# A helical minibinder against lysozyme g

Target, lysozyme g from a bony vertebrate: MGSHEMAEELKHMNKYKSIIKRVGRNHGVAPSVIAGIISRETRAGTGAGLDNGWGDNGNAFGLMQVDKNYHRPRGRWDSEEHLSQATGILVDIIGSVQKKFPSWTEEQQLRGGLAAYNMGLDNVHSYSEVDKKTTGGDYSKDVLARAQFYKSNDY

Starting binder, 64 residues: MALTADEVFDSVDIFLIEFGGGPDADTPRKRERRARWRRRLEELLREAEPEDRERAERMLREAA

A model of the two together, with the target as the first chain:
Amino acid sequence: MGSHEMAEELKHMNKYKSIIKRVGRNHGVAPSVIAGIISRETRAGTGAGLDNGWGDNGNAFGLMQVDKNYHRPRGRWDSEEHLSQATGILVDIIGSVQKKFPSWTEEQQLRGGLAAYNMGLDNVHSYSEVDKKTTGGDYSKDVLARAQFYKSNDY
Amino acid sequence: MALTADEVFDSVDIFLIEFGGGPDADTPRKRERRARWRRRLEELLREAEPEDRERAERMLREAA
């Protein structure tokens, strides 16, 4: 992830900044974390693999790539309704991680939730190997790095 | 079973992503979330090596 590429992506993400902040406030998730997911999943909607908002061979929808096999996608692919649905899914997954690993800090449960958003809760077994089975082996770490970038850009 | 430095600083970084920087909309609910997360984070830091704990506490103070 290069700084030039992130600066270019920021221009595209800024179209969604107010929506991201509103969704984050409504769900109790940092706007920068939401932006981090959008960045990792679709490069703020500019990902080459998107077809009318569909990626992953038609299995994932929208800026945050909601899995159609587990959820009926709501709203347009780049809408507040879509972001609210996807963020609600994340919050539910974080709650499930909290129940599965009550001894983790809430920070650790958030990272576990990010990993599970990508790979499913059943694949989360320990904090030290939290990303091992995620796409690229780095999903939650990379989302959080992207979130740091967006936090420093007033998200 | 000692905490690794990575586990310590990962948790600090996530806390600052969620709550760091200038004041957000400062609702009672958000203040309660921040306080709850901070308390558990501080419990984790007490299990860290002294050098890692001091560095983590400095990061938290300086980001405030």

The site was a largely helical face of the target, with a nonpolar patch (Leu110, Leu144, Ala147) bordered by charged residues (Glu106, Glu107, Arg111, Lys151). The binder's first helix laid Ile14, Phe15 and Ile17 across this face and paired Asp10 with target Arg111. Its second helix brought Arg36, Trp37, Arg40 and Leu44 against the target segment from Pro102 to Glu107.

All structures and binding effects described here came from calculation, with no experimental measurement. Each mutant was built on, and compared with, the best design so far.

## Helix 1 and the loop that follows it

D10E+E18Q+L44Y left predicted binding essentially unchanged and was not kept. Binder Glu10 preserved the salt bridge to target Arg111 and the hydrogen bond to Tyr127. Gln18 settled against target Leu110, which Glu18 had only grazed, while Tyr44 gave up the packing that Leu44 had made with Thr105. Binder Arg33 and Arg40 found new salt bridges, but Trp37 lost its hydrogen bond to target Glu106, so gains and losses may have cancelled.

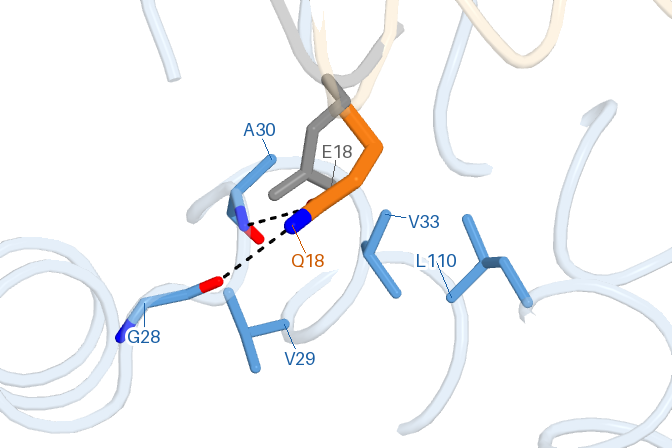
E18Q near target Ala30 and Leu110, with the old side chain in gray, the new one in orange and target residues in blue. Throughout, dashed lines are the polar contacts of just the one model drawn; only those that persist from model to model count as bonds in the text.

With E7Q+D10E+G20F, predicted binding was far weaker, and no reliable binding mode emerged. In the starting design, binder Glu7 had rested on target Tyr127, and the backbone of loop residue Gly20 had hydrogen-bonded to Lys151. Phenylalanine allows less backbone freedom than glycine and may have disturbed the loop, although the three swaps could not be separated.

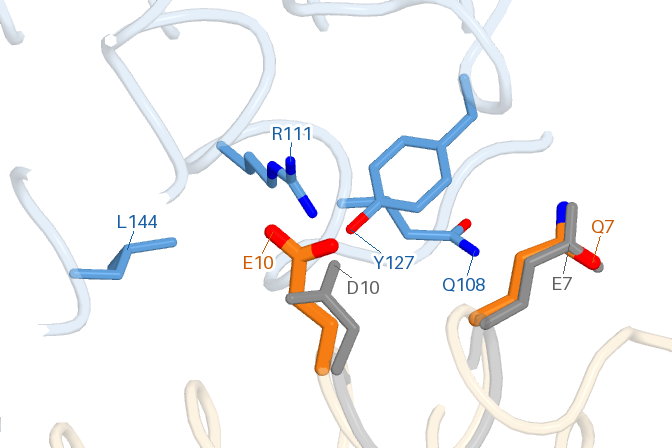
D10E and E7Q, overlaid on the earlier pose, near target Arg111 and Tyr127.

D13E+E18L ranked worse. Binder Asp13 had brushed target Gln148, and Glu13 made no lasting contact. Leu18 packed against target Leu110, a reasonable nonpolar pairing, but the backbone hydrogen bonds from binder Ile17 and Gly20 to Lys151 disappeared. The added packing apparently did not make up for them.

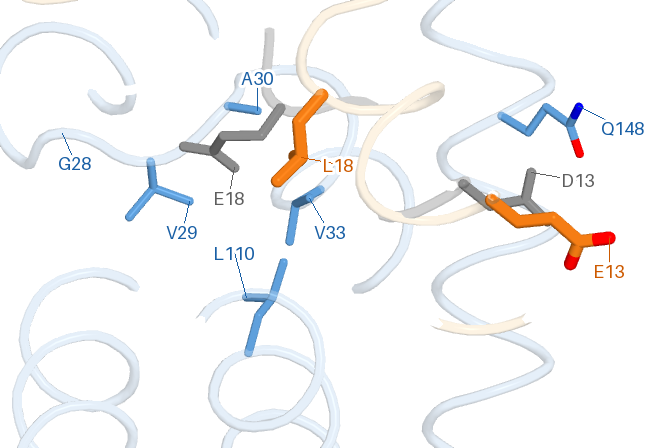
E18L and D13E with target Leu110 and Gln148.

The modelled interface also deteriorated with D10E alone. The longer acid still engaged target Arg111 and Tyr127, but binder Glu7 came off Tyr127 and Ile14 came off Arg111. In this background, the extra methylene seemed to preserve the charge pair at the expense of neighboring packing.

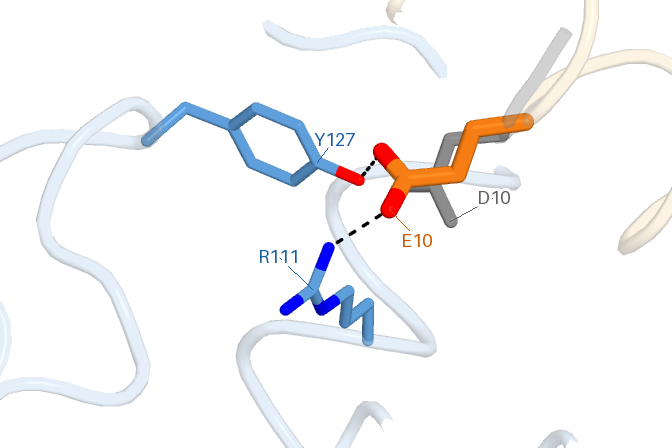
D10E beside target Arg111 and Tyr127.

## Helix 2 and the center of the interface

E18L+R40I ranked far worse, and the model could not place the binder with confidence. On helix 2, Arg40 had hydrogen-bonded to the backbone of target Pro102, Ser103 and Trp104. Isoleucine has no side-chain donors to offer there. Since E18L had appeared earlier without loss of the pose, R40I was the likelier cause, though it was not tested alone.

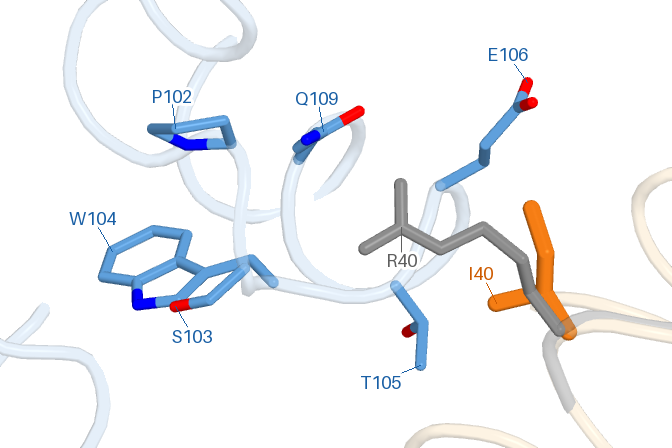
R40I, overlaid on the earlier pose, beside target Pro102, Ser103 and Trp104.

The single swap L41K made predicted binding much weaker, leaving the complex poorly defined. Binder Leu41 had only skimmed target Glu107, so its contacts did not explain the result. Lysine might seem a good partner for that glutamate, but the leucine may have been needed to pack the binder's own helices.

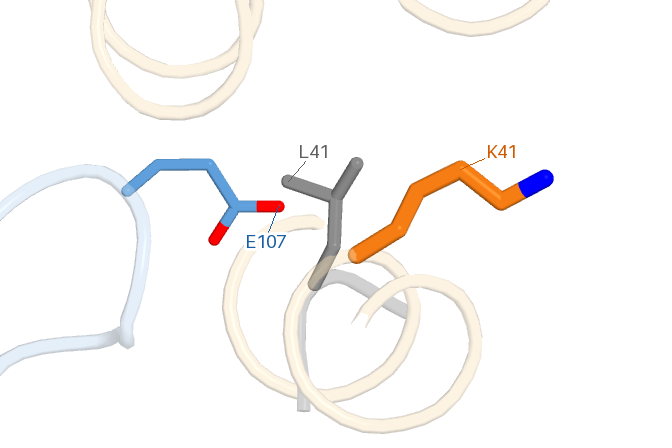
L41K, overlaid on the earlier pose, near target Glu107.

For D13F+G20N+R40E, the modelled interface deteriorated severely and no dependable pose remained. The mutant put an aromatic ring at a marginal contact with target Gln148 and replaced the loop glycine near Lys151. It also reversed the charge at binder position 40, where glutamate would face backbone carbonyls and the acidic Glu106. Any of these could have contributed.

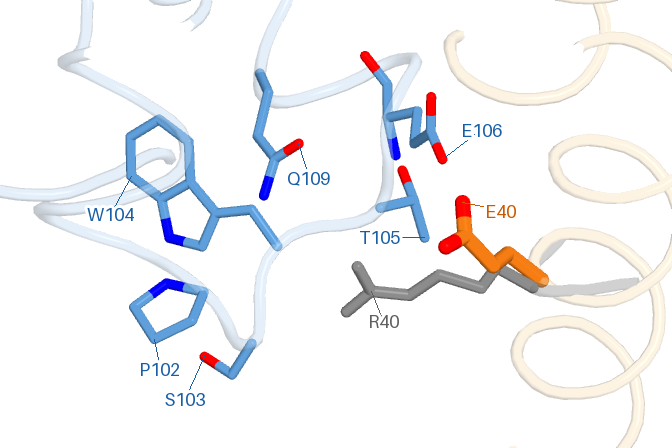
R40E, overlaid on the earlier pose, near target Pro102 to Glu106.

S11Q ranked far worse, with the binder's position left uncertain. The small Ser11 of helix 1 had sat just within reach of target Thr105, Glu107 and Gln108. Glutamine may have been too long for that space.

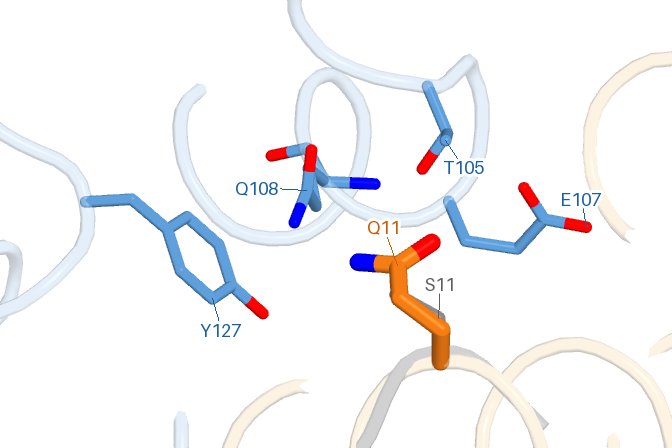
S11Q, overlaid on the earlier pose, among target Thr105, Glu107 and Gln108.

S11N gave stronger predicted binding and became the best design so far. Where serine had made only glancing contact, binder Asn11 hydrogen-bonded to target Thr105 and packed against Gln108, although Glu7 no longer rested on Tyr127. Asparagine carries the same amide as glutamine on a chain one methylene shorter, which suggested that reach mattered as much as polarity here.

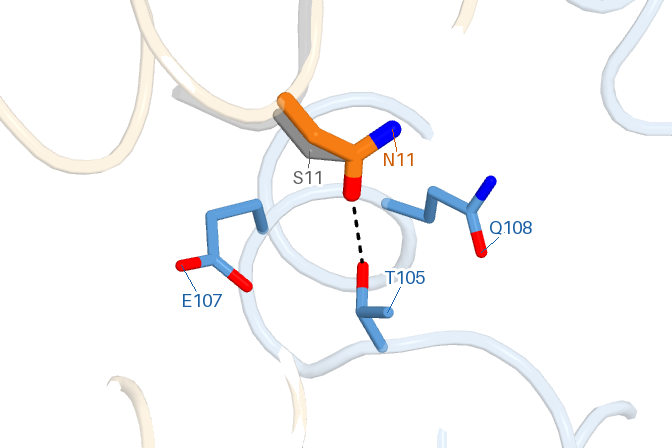
S11N among target Thr105, Glu107 and Gln108.

Predicted binding became far weaker with I17E, which yielded no trustworthy pose. Binder Ile17 had packed against target Leu144, Ala147 and Gln148. Pressing a carboxylate onto this largely nonpolar surface would cost it its hydration, and the nearby Lys151 apparently offered too little in return.

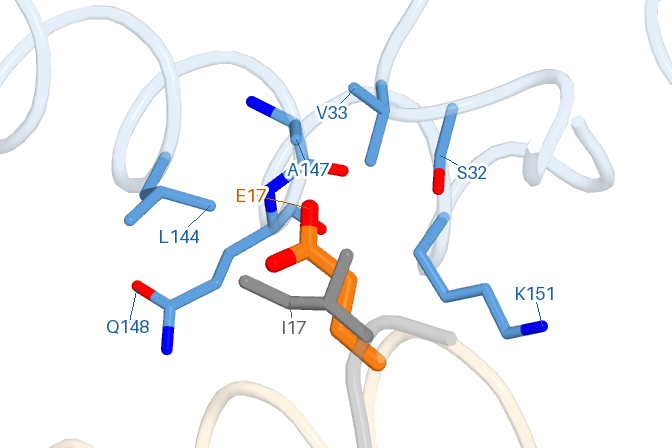
I17E, overlaid on the earlier pose, facing target Leu144, Ala147, Gln148 and Lys151.

F15M+L44Y ranked far worse and could not be docked convincingly. Binder Phe15 had lain against target Glu107, and Leu44 against Thr105. L44Y had been accommodated in an earlier combination, so suspicion fell on replacing the rigid ring with a flexible methionine, but no mutant isolated that swap.

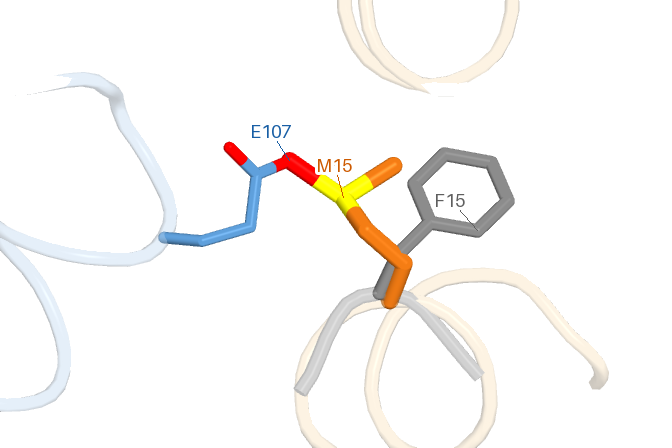
F15M next to target Glu107.

With D10K+I17L+R36F, the modelled interface deteriorated sharply, leaving no credible arrangement. Binder Lys10 would face a like charge in target Arg111, and Phe36 could not reproduce the salt bridge from Arg36 to Glu106. Leu17 also changed the branching of the side chain against Leu144. The lost charge pairs offered a plausible explanation, and the effect of I17L itself remained unknown.

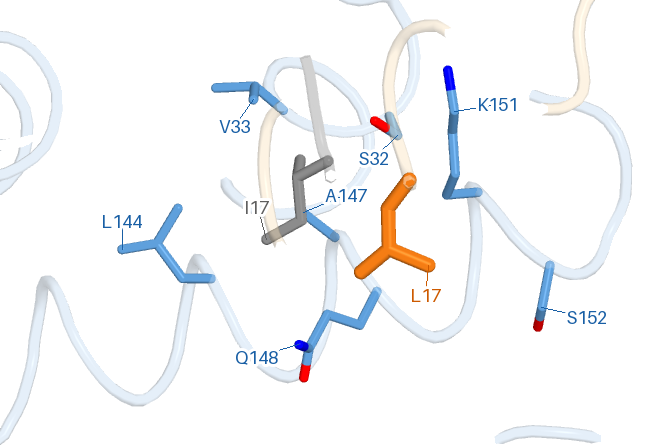
I17L, overlaid on the earlier pose, facing target Leu144, Ala147 and Gln148.

## The loop, the rim and the helix 1 face

A25Q+K30F ranked better, and both swaps were carried forward along with S11N. In the binder's loop, Ala25 had made no steady contact, whereas the longer Gln25 reached target Arg25 and packed against it. Binder Glu18 also gained a hydrogen bond to the backbone of target Ala30. Position 30 of the binder stayed off the target as either lysine or phenylalanine, so any contribution from it was presumably indirect.

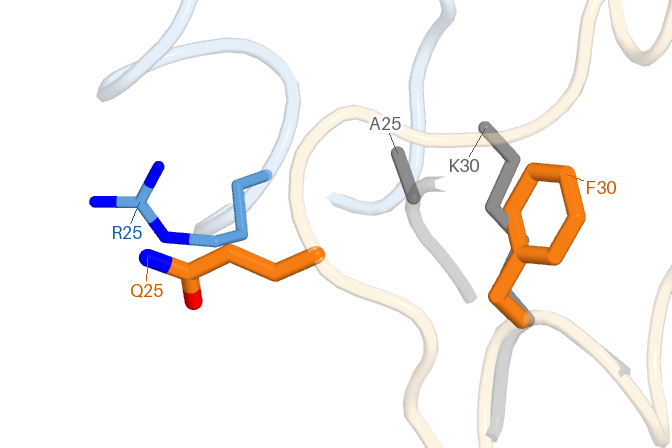
A25Q and K30F with target Arg25, the earlier binder overlaid on the new pose.

G20F, now on its own, weakened predicted binding. The backbone hydrogen bond from binder Gly20 to target Lys151 gave way to a faint contact from the phenylalanine. Binder Pro23 gained packing against target Asp154, but Glu18 and Arg33 lost their hydrogen bonds to the backbone of Ala30 and Gly28, respectively. This pattern suggested that the bulkier residue had shifted the loop and its surroundings.

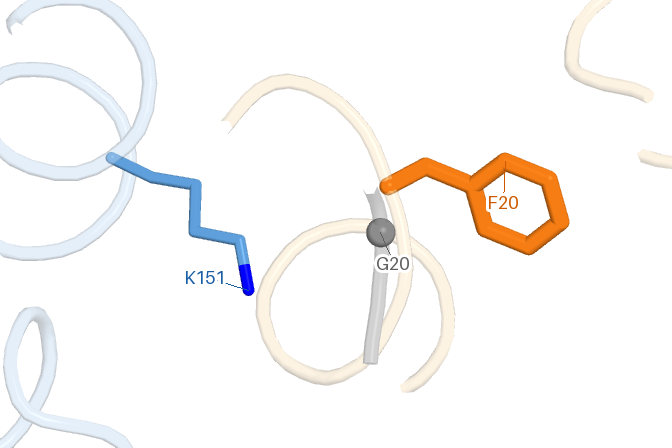
G20F beside target Lys151.

N11L+Q25D+W37Y ranked far worse, with no well-defined complex. Binder Leu11 could not keep the hydrogen bond to target Thr105, and Asp25 shortened the side chain that had lain on Arg25. Tyr37 replaced an indole that had both hydrogen-bonded to target Glu106 and covered Glu107 and Leu110. With all three positions altered, the blame could not be apportioned.

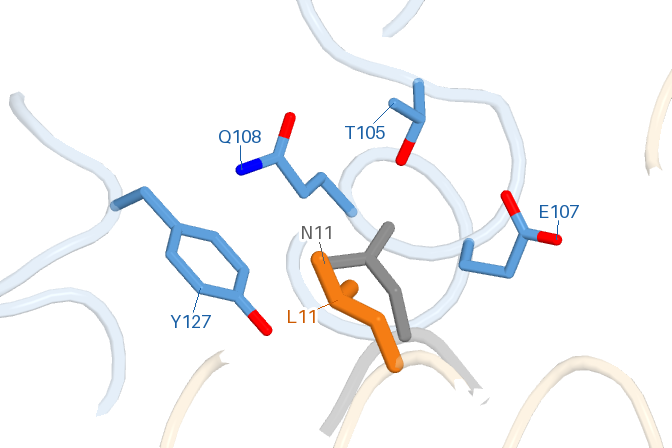
N11L near target Thr105, Glu107 and Gln108.

Predicted binding was likewise much weaker for N11L+I14M+E18W, whose placement was unreliable. Besides removing the Asn11 amide, this mutant replaced binder Ile14, which had been seated among target Glu107, Leu110, Arg111 and Leu144. It also put a large indole where Glu18 had bonded to the backbone of Ala30. Lost hydrogen bonds and crowding were both possible causes.

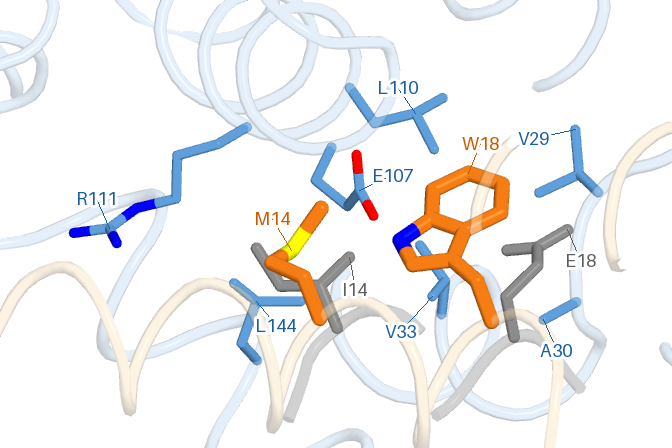
E18W and I14M near target Ala30, Glu107, Leu110 and Leu144.

E47Q ranked about the same and was not retained. Neither glutamate nor glutamine at this helix 2 position made steady contact with the target, consistent with a charge that mattered little to the interface.

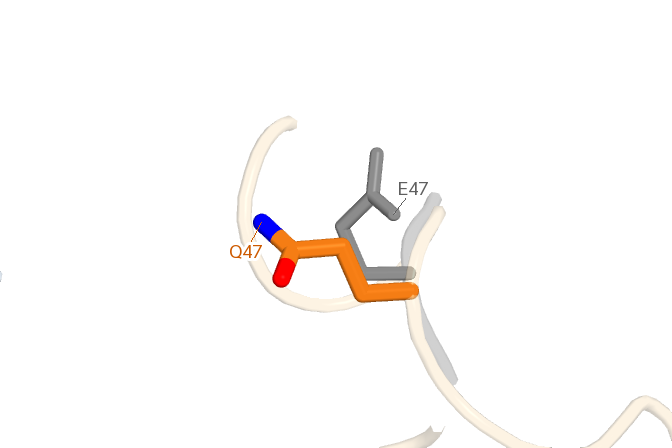
E47Q, with no target residue close enough to be drawn.

The modelled interface improved with D10E+E18Q+A56G, which became the best design so far. Binder Gln18 hydrogen-bonded to the backbone of target Gly28 as well as Ala30 and packed against Leu110. Unlike a carboxylate, its amide can both donate and accept hydrogen bonds. Binder Gln25 gained bonds to the backbone of target Lys21 and Arg25, while Ile17 lost its backbone bond to Lys151. Glu10 kept its links to Arg111 and Tyr127, and Gly56, on helix 3, lay away from the target. No swap could be credited individually: D10E alone had ranked worse, and D10E with E18Q had brought no gain in an earlier combination.

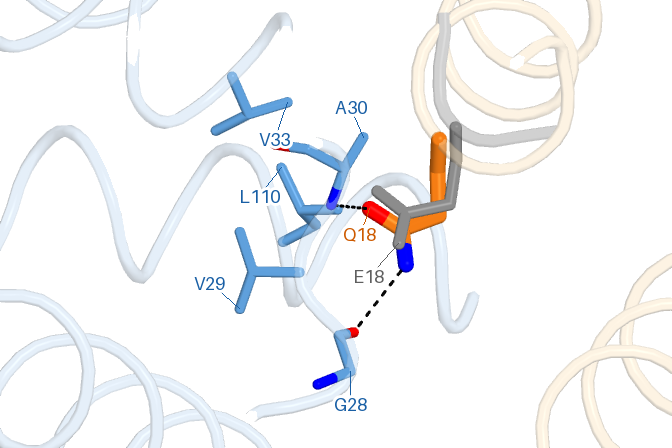
E18Q with target Gly28, Ala30 and Leu110.

F15Y+I17P+Q18V ranked far worse, and no confident binding mode was found. Proline at binder position 17 lacks a backbone NH and probably distorted helix 1 where it met target Ser32 and Leu144. Val18 could not make the side-chain hydrogen bonds of Gln18, and Tyr15 added a hydroxyl to the ring beside Glu107. Their separate effects were not resolved.

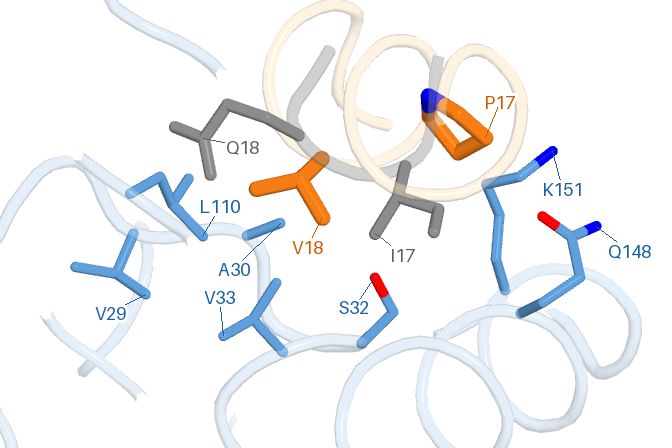
I17P and Q18V, overlaid on the earlier pose, near target Ala30, Ser32 and Leu110.

## The complete interface

The best design overall carried D10E+S11N+E18Q+A25Q+K30F+A56G. It ranked far better than the starting binder, and its interface was predicted with confidence.

Final sequence: MALTADEVFENVDIFLIQFGGGPDQDTPRFRERRARWRRRLEELLREAEPEDRERGERMLREAA

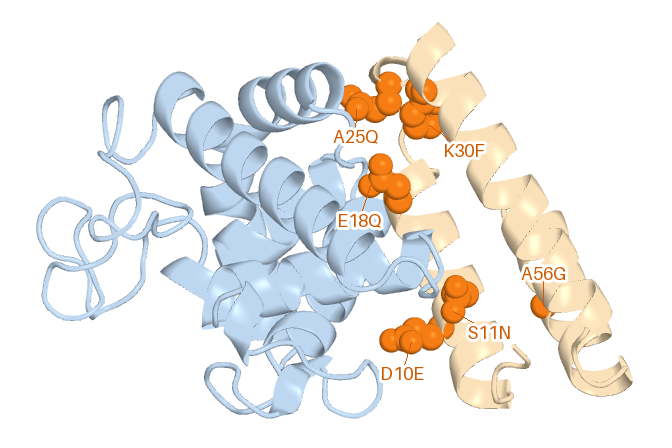
The final complex, with the target in pale blue, the binder in pale orange and side chains that differ from the start as orange spheres.

The predictions favored a nonpolar center on helix 1, with binder Ile14 and Ile17 covering target Leu110 and Leu144, and Phe15 against Glu107. Around it they favored polar side chains of suitable length: asparagine at binder position 11 for target Thr105 and, on evidence from combined swaps, glutamine at 18 and 25 for the target backbone between Lys21 and Ala30.

Complementary charges flanked this center in the final model. An acid at binder position 10 met target Arg111, binder Asp24 met Lys21, and binder Arg36 met Glu106. Binder Trp37 supplied both a hydrogen bond to Glu106 and broad packing, while Leu44 rested on Thr105.

The predictions most clearly disfavored glutamine at binder position 11, an acid at 17, a bulky ring at 20 and lysine at 41. Mutants that replaced Ile14, Phe15, Arg36, Trp37 or Arg40 also ranked far worse, always in combination with other swaps, so keeping those residues was the cautious choice.